The surface that this minibinder covers is made mostly of β-strands, with short loops between them and a helix at one side. It belongs to a phage tail assembly chaperone-like domain-containing protein and offers exposed backbone next to hydrophobic side chains. All structures and binding outcomes described here come from computation, and none has been measured.

Target sequence: MATVSEAIQALDPNCQFVLYGEPTSAQSFDAAFRLVVGVDDNGTAILESDPKVWQHNGITWALVDRELTNLNNAEPLKLLREERNRRIAETDWWASSDLTMSAERKTYRQALRDITKTYSSLDDVVWPDKPN

Starting design, 91 residues: DYEITINMGKKALKKATKKVFKEAEKLGYKPKKEEKAEEYYKEKSGIRIRFYPKKNILEFEFDSDDGDLESLSPSELKDLKKFLKAVEKVQ

The predicted pose of the binder on its target:
């Protein structure tokens, strides 16, 4: 699950902030988020607590919440791709000393490369049967 | 678990992190290197301090069973206030 801090970074990679906890609403976001508006010579962050300041800069709970949804939808695909890549790698030795890979083995590897065309998460995936 | 997350400019965050780590050492926290983070911890404390250089994040995580500010002991809350005072002020 994506975090609010990750969503803020996706919306504005240059945003400097302090976030207290994990807000779930516009009201709790405005209570939890503080914009860094300066840093003193000692490295102390100078925080703005007025929501109008960061809202003027385009950082609102509505946009953060939408970005959380976007990131959460993308994370299952990332996990699926990682497992798909692991399964492809298990078969890399098929090409090592034999110059010709069988049609069944090529089809299996292609089905793995295509897995994200049909499935979006590990929870709903049906893996192709691995040939001998 | 509950965390406080600090993200700011890379140079400023390194400065803030050094200040927090020095304060943590004064309070009895010990360093522990992790694969993706530098961590400070203290035995019997629910507070973990982590610096993630790749993410450019300084984090205070509360690693108790209940994992929130209300579950902190008076000693832990005193430590947390010192860490926060070292790295932030509200204008």
């Amino acid at each position: 699950m994506a975090t609010v801090s990750e969503a803020i970074q996706a919306l504005d990679p240059n945003c400097q902030f302090v976030l207290y906890g994990e807000p779930t609403s516009a009201q709790s976001f405005d209570a939890a988020f503080r914009l860094v508006v300066g840093v003193d010579d000692n490295g102390t962050a100078i925080l703005e607590s007025d929501p109008k300041v960061w809202q003027h800069n385009g950082i609102t709970w509505a946009l953060v919440d939408r970005e959380l949804t976007n990131l959460n939808n993308a994370e299952p695909l990332k996990l699926l791709r990682e497992e798909r890549n692991r399964r492809i790698a298990e078969t890399d030795w098929w090409a090592s000393s034999d110059l010709t890979m069988s049609a069944e083995r090529k089809t299996y590897r292609q089905a793995l490369r295509d897995i994200t065309k049909t499935y979006s998460s590990l929870d709903d995936v049906v893996w192709p049967d691995k040939p001998n | 678990d509950y965390e406080i997350t600090i993200n700011m400019g890379k140079k400023a965050l390194k400065k803030a992190t050094k200040k927090v780590f020095k304060e943590a050492e004064k309070l009895g926290y010990k360093p522990k290197k992790e694969e993706k983070a530098e961590e400070y911890y203290k035995e019997k404390s629910g507070i973990r301090i982590r610096f993630y250089p790749k993410k450019n994040i300084l984090e205070f995580e509360f690693d108790s069973d209940d994992g929130d500010l209300e579950s902190l002991s008076p000693s832990e809350l005193k430590d947390l206030k010192k860490f926060l005072k070292a790295v932030e002020k509200v204008q």

At the start, the binder's first strand pairs with the target backbone at F17, L19 and G21, while binder I4 and I6 rest against target Y20 and V18. The binder's C-terminal tail follows a second target strand at A45 and L47, and its first helix reaches the target loop around N42. Each replacement is made in the binder and compared with the working design, the best one so far.

## Trial 1: A86I and E88D

Binder A86, in the second helix, only grazes target T44, while E88 in the tail hydrogen-bonds to target Y20 and lies against L47. Our calculations indicate that A86I with E88D strongly disfavors complex formation, and both are dropped. No reliable pose emerges. Isoleucine may crowd the site, or the shorter aspartate may fall short of Y20, but the two effects cannot be separated.

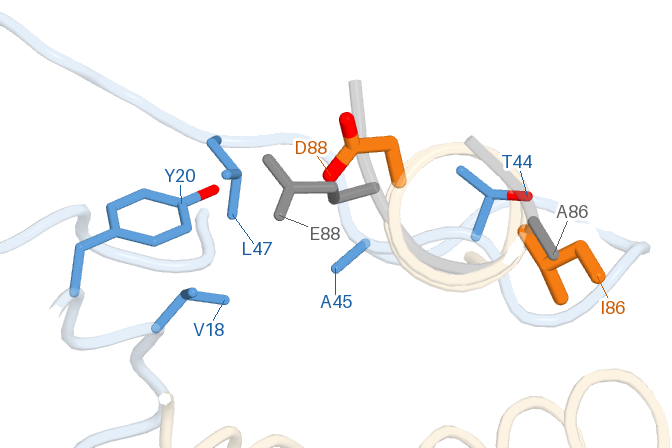
E88D and A86I near target V18, Y20, T44, A45 and L47, with the variant laid onto the earlier pose; in close-ups, old side chains are gray, new ones orange and target residues blue. Throughout, dashed lines are the polar contacts of just the one model drawn; the description keeps to bonds found in a majority of the models.

## Trial 2: K89N

Binder K89 forms a salt bridge with target D40, lies across T44 and I46, and bonds through its backbone to A45 and L47. The K89N variant is predicted to bind less strongly than the working design and is set aside. Its placement is uncertain. Asparagine lacks lysine's charge and reach, which may matter while the tail is arranged this way.

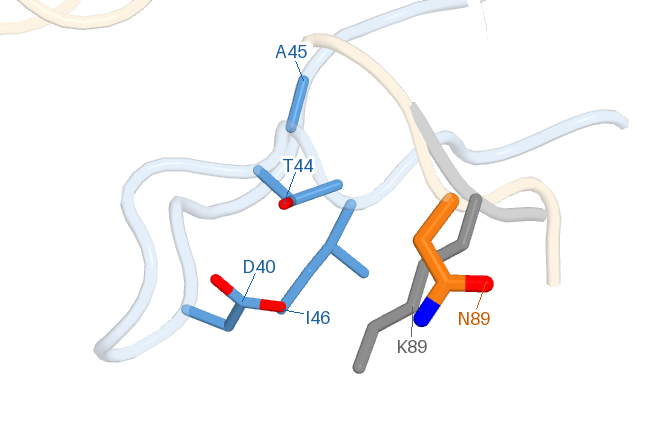
K89N beside target D40, T44, A45 and I46.

## Trial 3: G9D

Binder G9, in the loop after the first strand, makes a backbone hydrogen bond to target Q16. The prediction marks G9D as probably a better binder, and it enters the working design. The bond persists, and binder K15 now touches target N42. Aspartate adds no contact of its own, so it may help by restraining a loop that glycine leaves flexible.

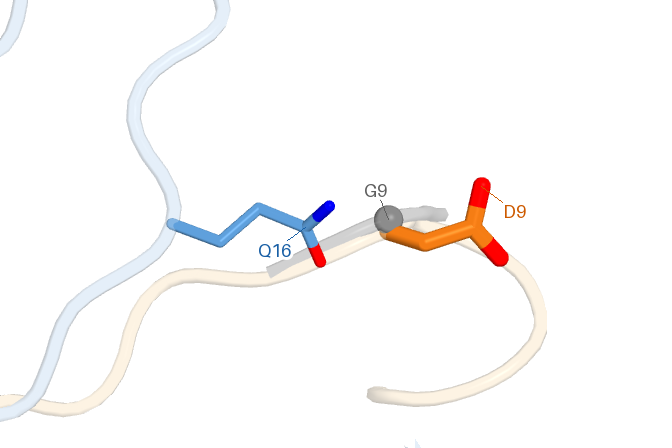
G9D beside target Q16.

## Trial 4: Q91E

The binder's terminal Q91 rests on target I46, bonds to the L47 backbone and hydrogen-bonds to E48. Q91E is calculated to be neutral toward complex formation and is not kept. Glutamate retains only the I46 contact, suggesting that the lost bonds contribute little when a polar side chain of similar shape remains.

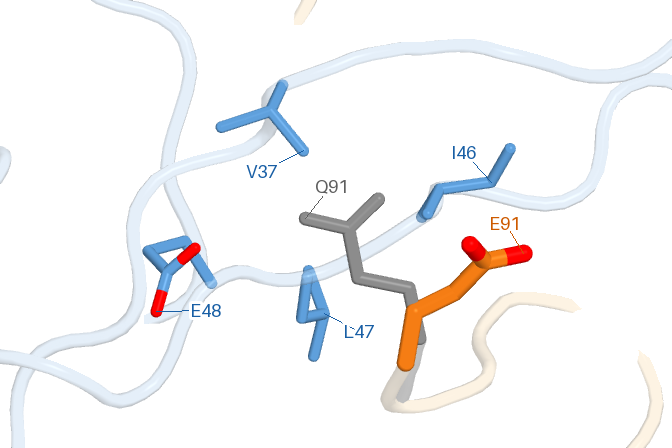
Q91E among target V37, I46, L47 and E48.

## Trial 5: T5Y

Binder T5, midway along the first strand, touches target S5 and pairs with the L19 backbone. The T5Y variant is expected to bind far less strongly, so threonine stays. The model finds no dependable arrangement for the complex. Small, β-branched threonine suits a strand, whereas a tyrosine ring probably lacks room beside the target helix.

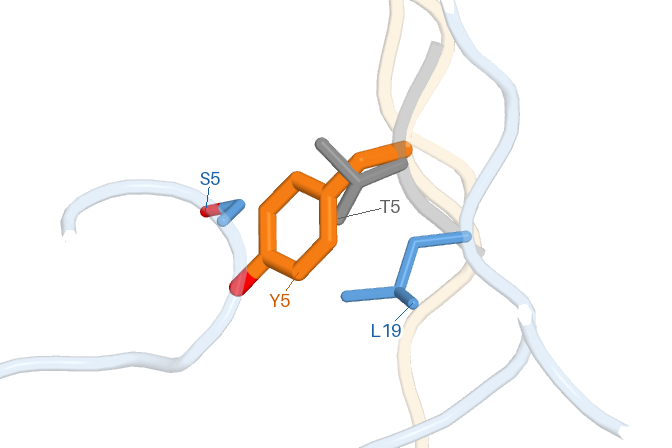
T5Y near target S5 and L19.

## Trial 6: L84I

Binder L84, in the second helix, has no lasting contact with the target. The computed verdict on L84I is probably a worse binder, and leucine is retained. Isoleucine just brushes target Y20, which does not explain the loss. Its β-branch may disturb the helix that leads into the tail.

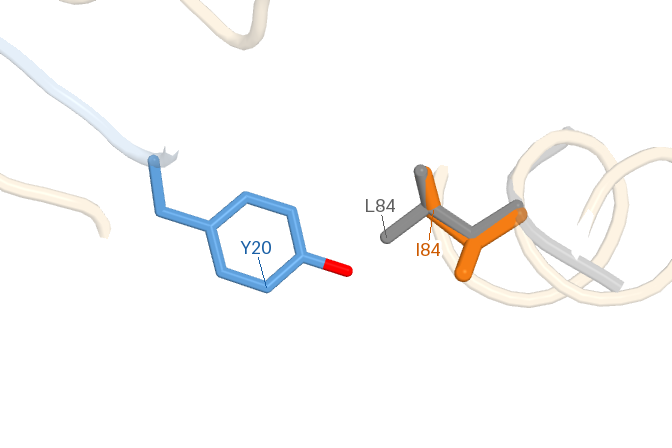
L84I near target Y20.

## Trial 7: N7D

Binder N7, at the end of the first strand, pairs with the backbone of target F17 and leans against that residue. Our calculations indicate that N7D strongly disfavors complex formation, and it is discarded. No credible pose remains. Since the shape hardly changes, a likely cause is the cost of putting a negative charge in a partly sheltered spot.

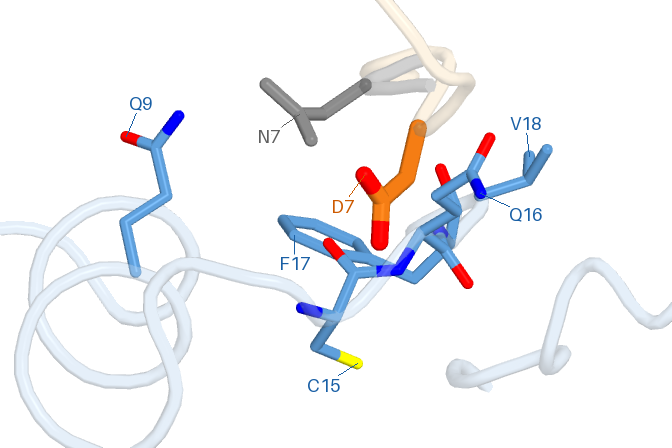
N7D near target Q9, C15, Q16, F17 and V18, with the variant laid onto the earlier pose.

## Trial 8: Y2S

Binder Y2 covers target Y20 and G21 at the start of the strand and hydrogen-bonds to the G21 backbone. The Y2S variant is predicted to bind less strongly and is not adopted. Serine makes no persistent contact, so the ring's broad surface is probably missed. Binder V90 gains contact with target L47, but binder E3 comes close to the like-charged target E22.

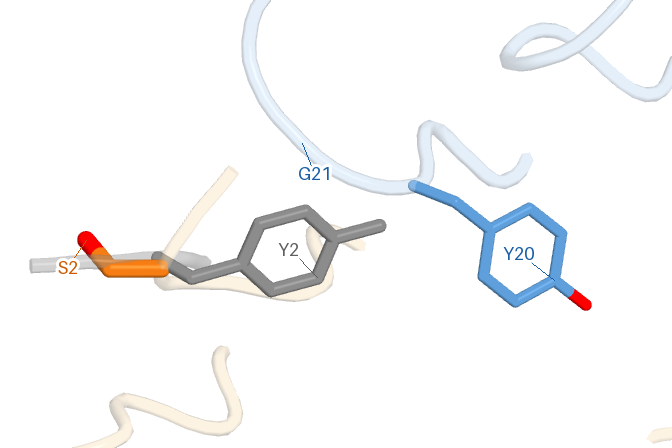
Y2S beside target Y20 and G21.

## Trial 9: N7S

Binder N7, still paired with and resting against target F17, now becomes serine. The prediction rates N7S as probably a far better binder, and it joins the working design. Serine keeps the F17 contacts and adds a hydrogen bond to target Q9, which binder I57 now also touches. A small, neutral hydroxyl seems to let the binder settle against the target helix, where the larger asparagine and charged aspartate fit less well.

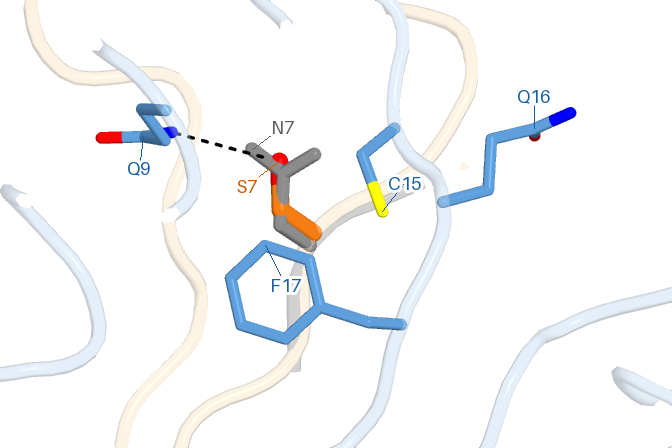
N7S among target Q9, C15, Q16 and F17.

## Trial 10: A12V and I57L

Binder A12, in the first helix, has no stable target contact at this stage, and I57, in the fifth strand, lies against target Q9. Together, A12V and I57L are calculated to be neutral toward complex formation, and neither is kept. Valine reaches target V39, leucine touches target S5 as well as Q9, and binder T5 trades its packing against S5 for a hydrogen bond. Extra contacts need not improve a prediction.

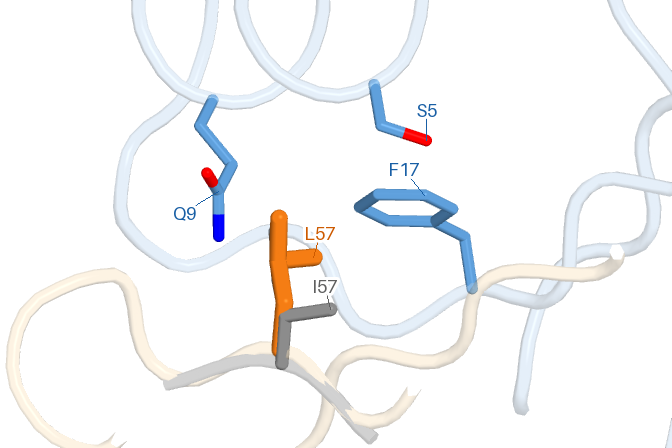
I57L near target S5, Q9 and F17.

## Trial 11: D9M

Binder D9 holds target Q16 through a backbone hydrogen bond. The D9M variant is expected to bind less strongly, so aspartate stays. Methionine preserves the bond and lies against Q16, while binder M8 gains target V36. These contacts do not account for the decline; a polar residue may simply suit this loop better than a hydrophobic one.

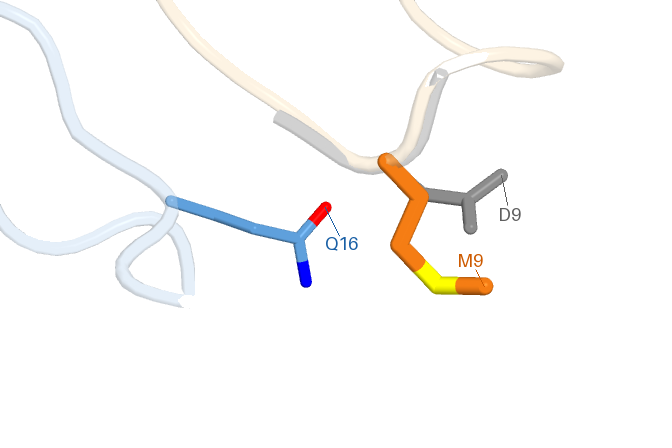
D9M beside target Q16.

## Trial 12: K19F

Binder K19, in the first helix, hydrogen-bonds to target T44 and the backbone of N42. The computed verdict on K19F is probably a far worse binder, and it is dropped. Phenylalanine finds no lasting partner, binder M8 leaves target A45, and binder K89 loses its T44 contact and D40 salt bridge. This polar target loop appears to need a hydrogen-bond donor, which phenylalanine's side chain lacks.

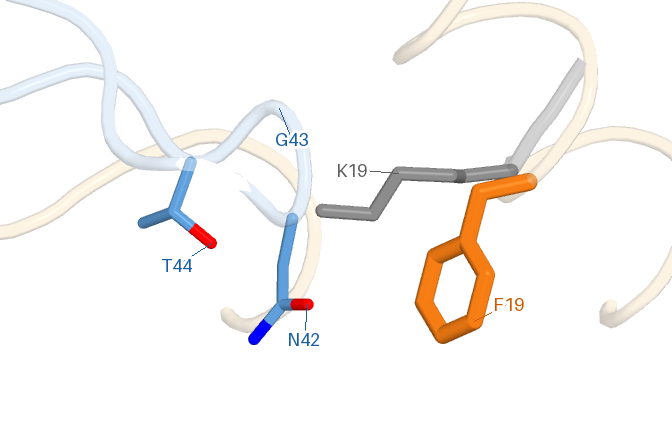
K19F near target N42, G43 and T44.

## Trial 13: Q91L

Binder Q91 still meets target I46, L47 and E48. Our calculations indicate that Q91L strongly disfavors complex formation, and glutamine remains. The pose shifts, with leucine settling on target A45, while binder T5, M8 and D9 lose their contacts with target S5, A45 and Q16, respectively. Unlike glutamate, a hydrophobic terminus may seek shelter and draw the binder out of position.

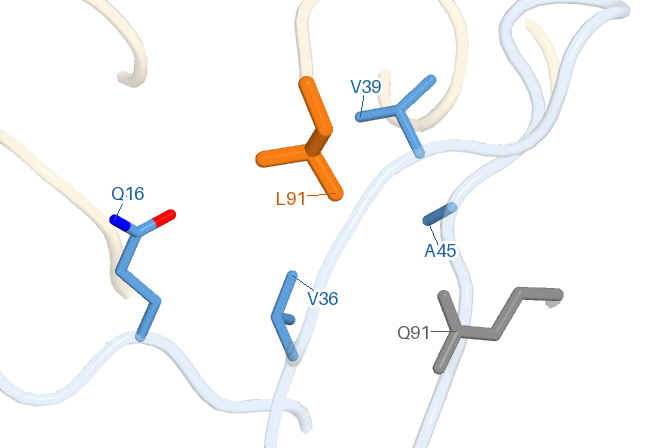
Q91L near target Q16, V36, V39 and A45, with the old binder laid onto the new pose.

## Trial 14: K89L

Binder K89 spans target D40, T44 and I46, with its salt bridge and its backbone bonds to A45 and L47 in place. The K89L variant is predicted to bind far less strongly and is set aside. Leucine only skims target N42, G43 and T44. Binder V87 and M8 both lose target A45, and binder K19 loses T44. Without a polar group for D40, the tail seems to slip.

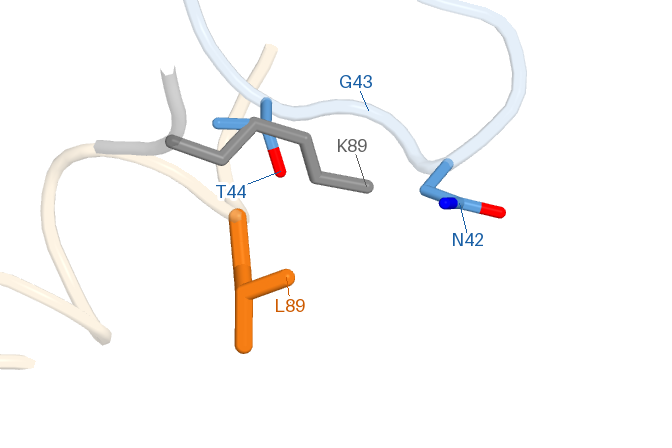
K89L near target N42, G43 and T44, with the old binder laid onto the new pose.

## Trial 15: K89W and Q91F

Binder K89 and Q91 hold the tail along target T44 to E48, with K89 also reaching D40. The prediction marks K89W with Q91F as probably a worse binder, and neither is carried forward. Tryptophan rests on target T44, phenylalanine moves to V18 and Y20, and binder E88 gains a backbone bond to T44. Binder V87 loses its pairing with A45, and K19 its bonds to N42 and T44. The new aromatic contacts apparently fail to repay the disrupted pairing, though neither replacement is isolated.

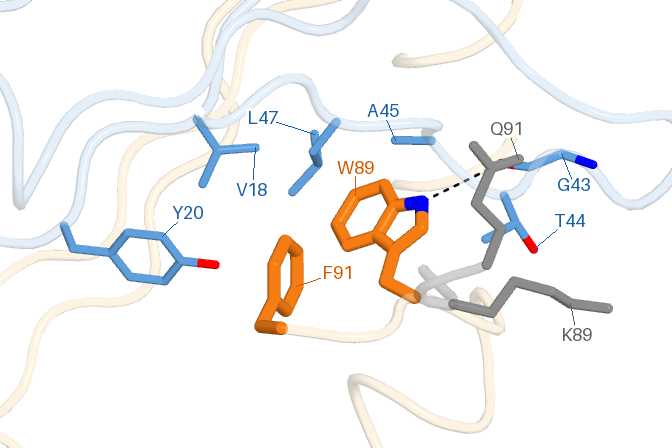
K89W and Q91F near target V18, Y20, G43, T44, A45 and L47, with the old binder laid onto the new pose.

## Trial 16: E3F and E88I

Binder E3 pairs with the backbone of target G21, while E88 hydrogen-bonds to target Y20 and touches L47. Our calculations indicate that E3F with E88I favors complex formation, and both enter the working design. Phenylalanine keeps the backbone bond, and isoleucine sits against target V18 and L47. Binder K19 and K89 lose target T44, and K89 also loses its bond to L47. A better match to the hydrophobic patch could explain the gain, as could removing negative charge near an acidic target; neither replacement can take sole credit.

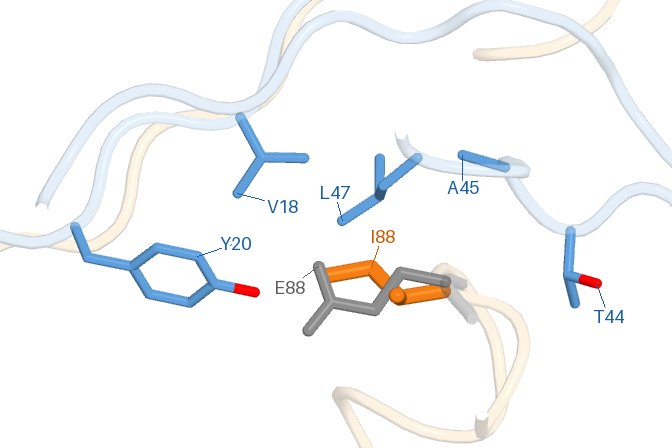
E88I among target V18, Y20, T44, A45 and L47.

## Trial 17: D9K and K89N

Binder D9 bonds through its backbone to target Q16, and K89 now just rests on target D40 and pairs with A45. The variant with D9K and K89N is predicted to bind about as strongly as the working design, which stays unchanged. Lysine keeps the Q16 bond and lies against that residue, while binder M8 loses it. Asparagine hydrogen-bonds to D40, keeps A45 and touches I46. K89N may cost less than in trial 2 because the salt bridge is already absent, or D9K may offset it.

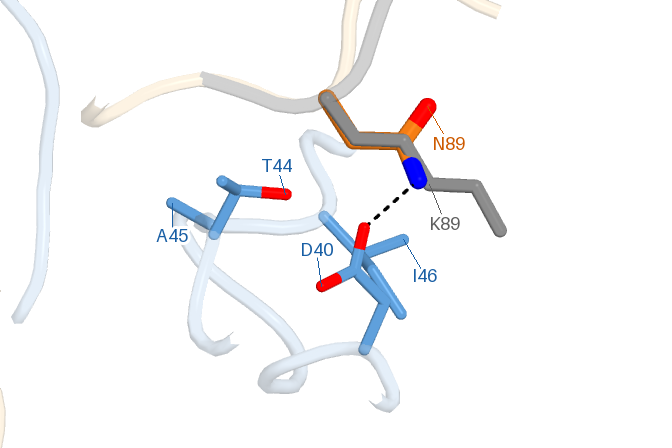
K89N beside target D40, T44, A45 and I46.

## What the target asks of a binder

The best design overall carries E3F, N7S, G9D and E88I. It is predicted to bind far better than the start, with a confidently modelled interface.

Final design: DYFITISMDKKALKKATKKVFKEAEKLGYKPKKEEKAEEYYKEKSGIRIRFYPKKNILEFEFDSDDGDLESLSPSELKDLKKFLKAVIKVQ

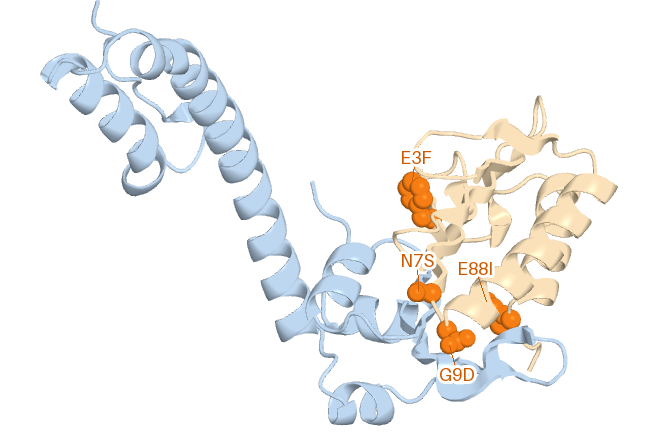
The whole final complex, with the target pale blue, the binder pale orange and side chains that differ from the start as orange spheres.

The predictions favor backbone pairing along both target strands: binder positions 3, 5 and 7 with target G21, L19 and F17, and binder 87 and 89 with target A45. Hydrophobic binder residues Y2, I4, I6 and I88 cover the patch formed by target V18, Y20 and L47, although the support for I88 is shared with F3.

Beside the target helix, the models prefer compact threonine at binder position 5 and small, neutral serine at 7, while binder K55 forms a salt bridge with target E6 and I57 meets Q9. They also favor polar residues at binder positions 9 and 91, a donor such as lysine at 19 for the target N42 backbone, and a side chain at 89 that can hydrogen-bond to target D40.

The predictions argue against a bulky ring at binder position 5, a negative charge at 7, shrinking Y2, isoleucine at 84, and hydrophobic replacements at 9, 19, 89 or 91. Added contacts appear to be a poor trade when they disturb the pairing of the strands.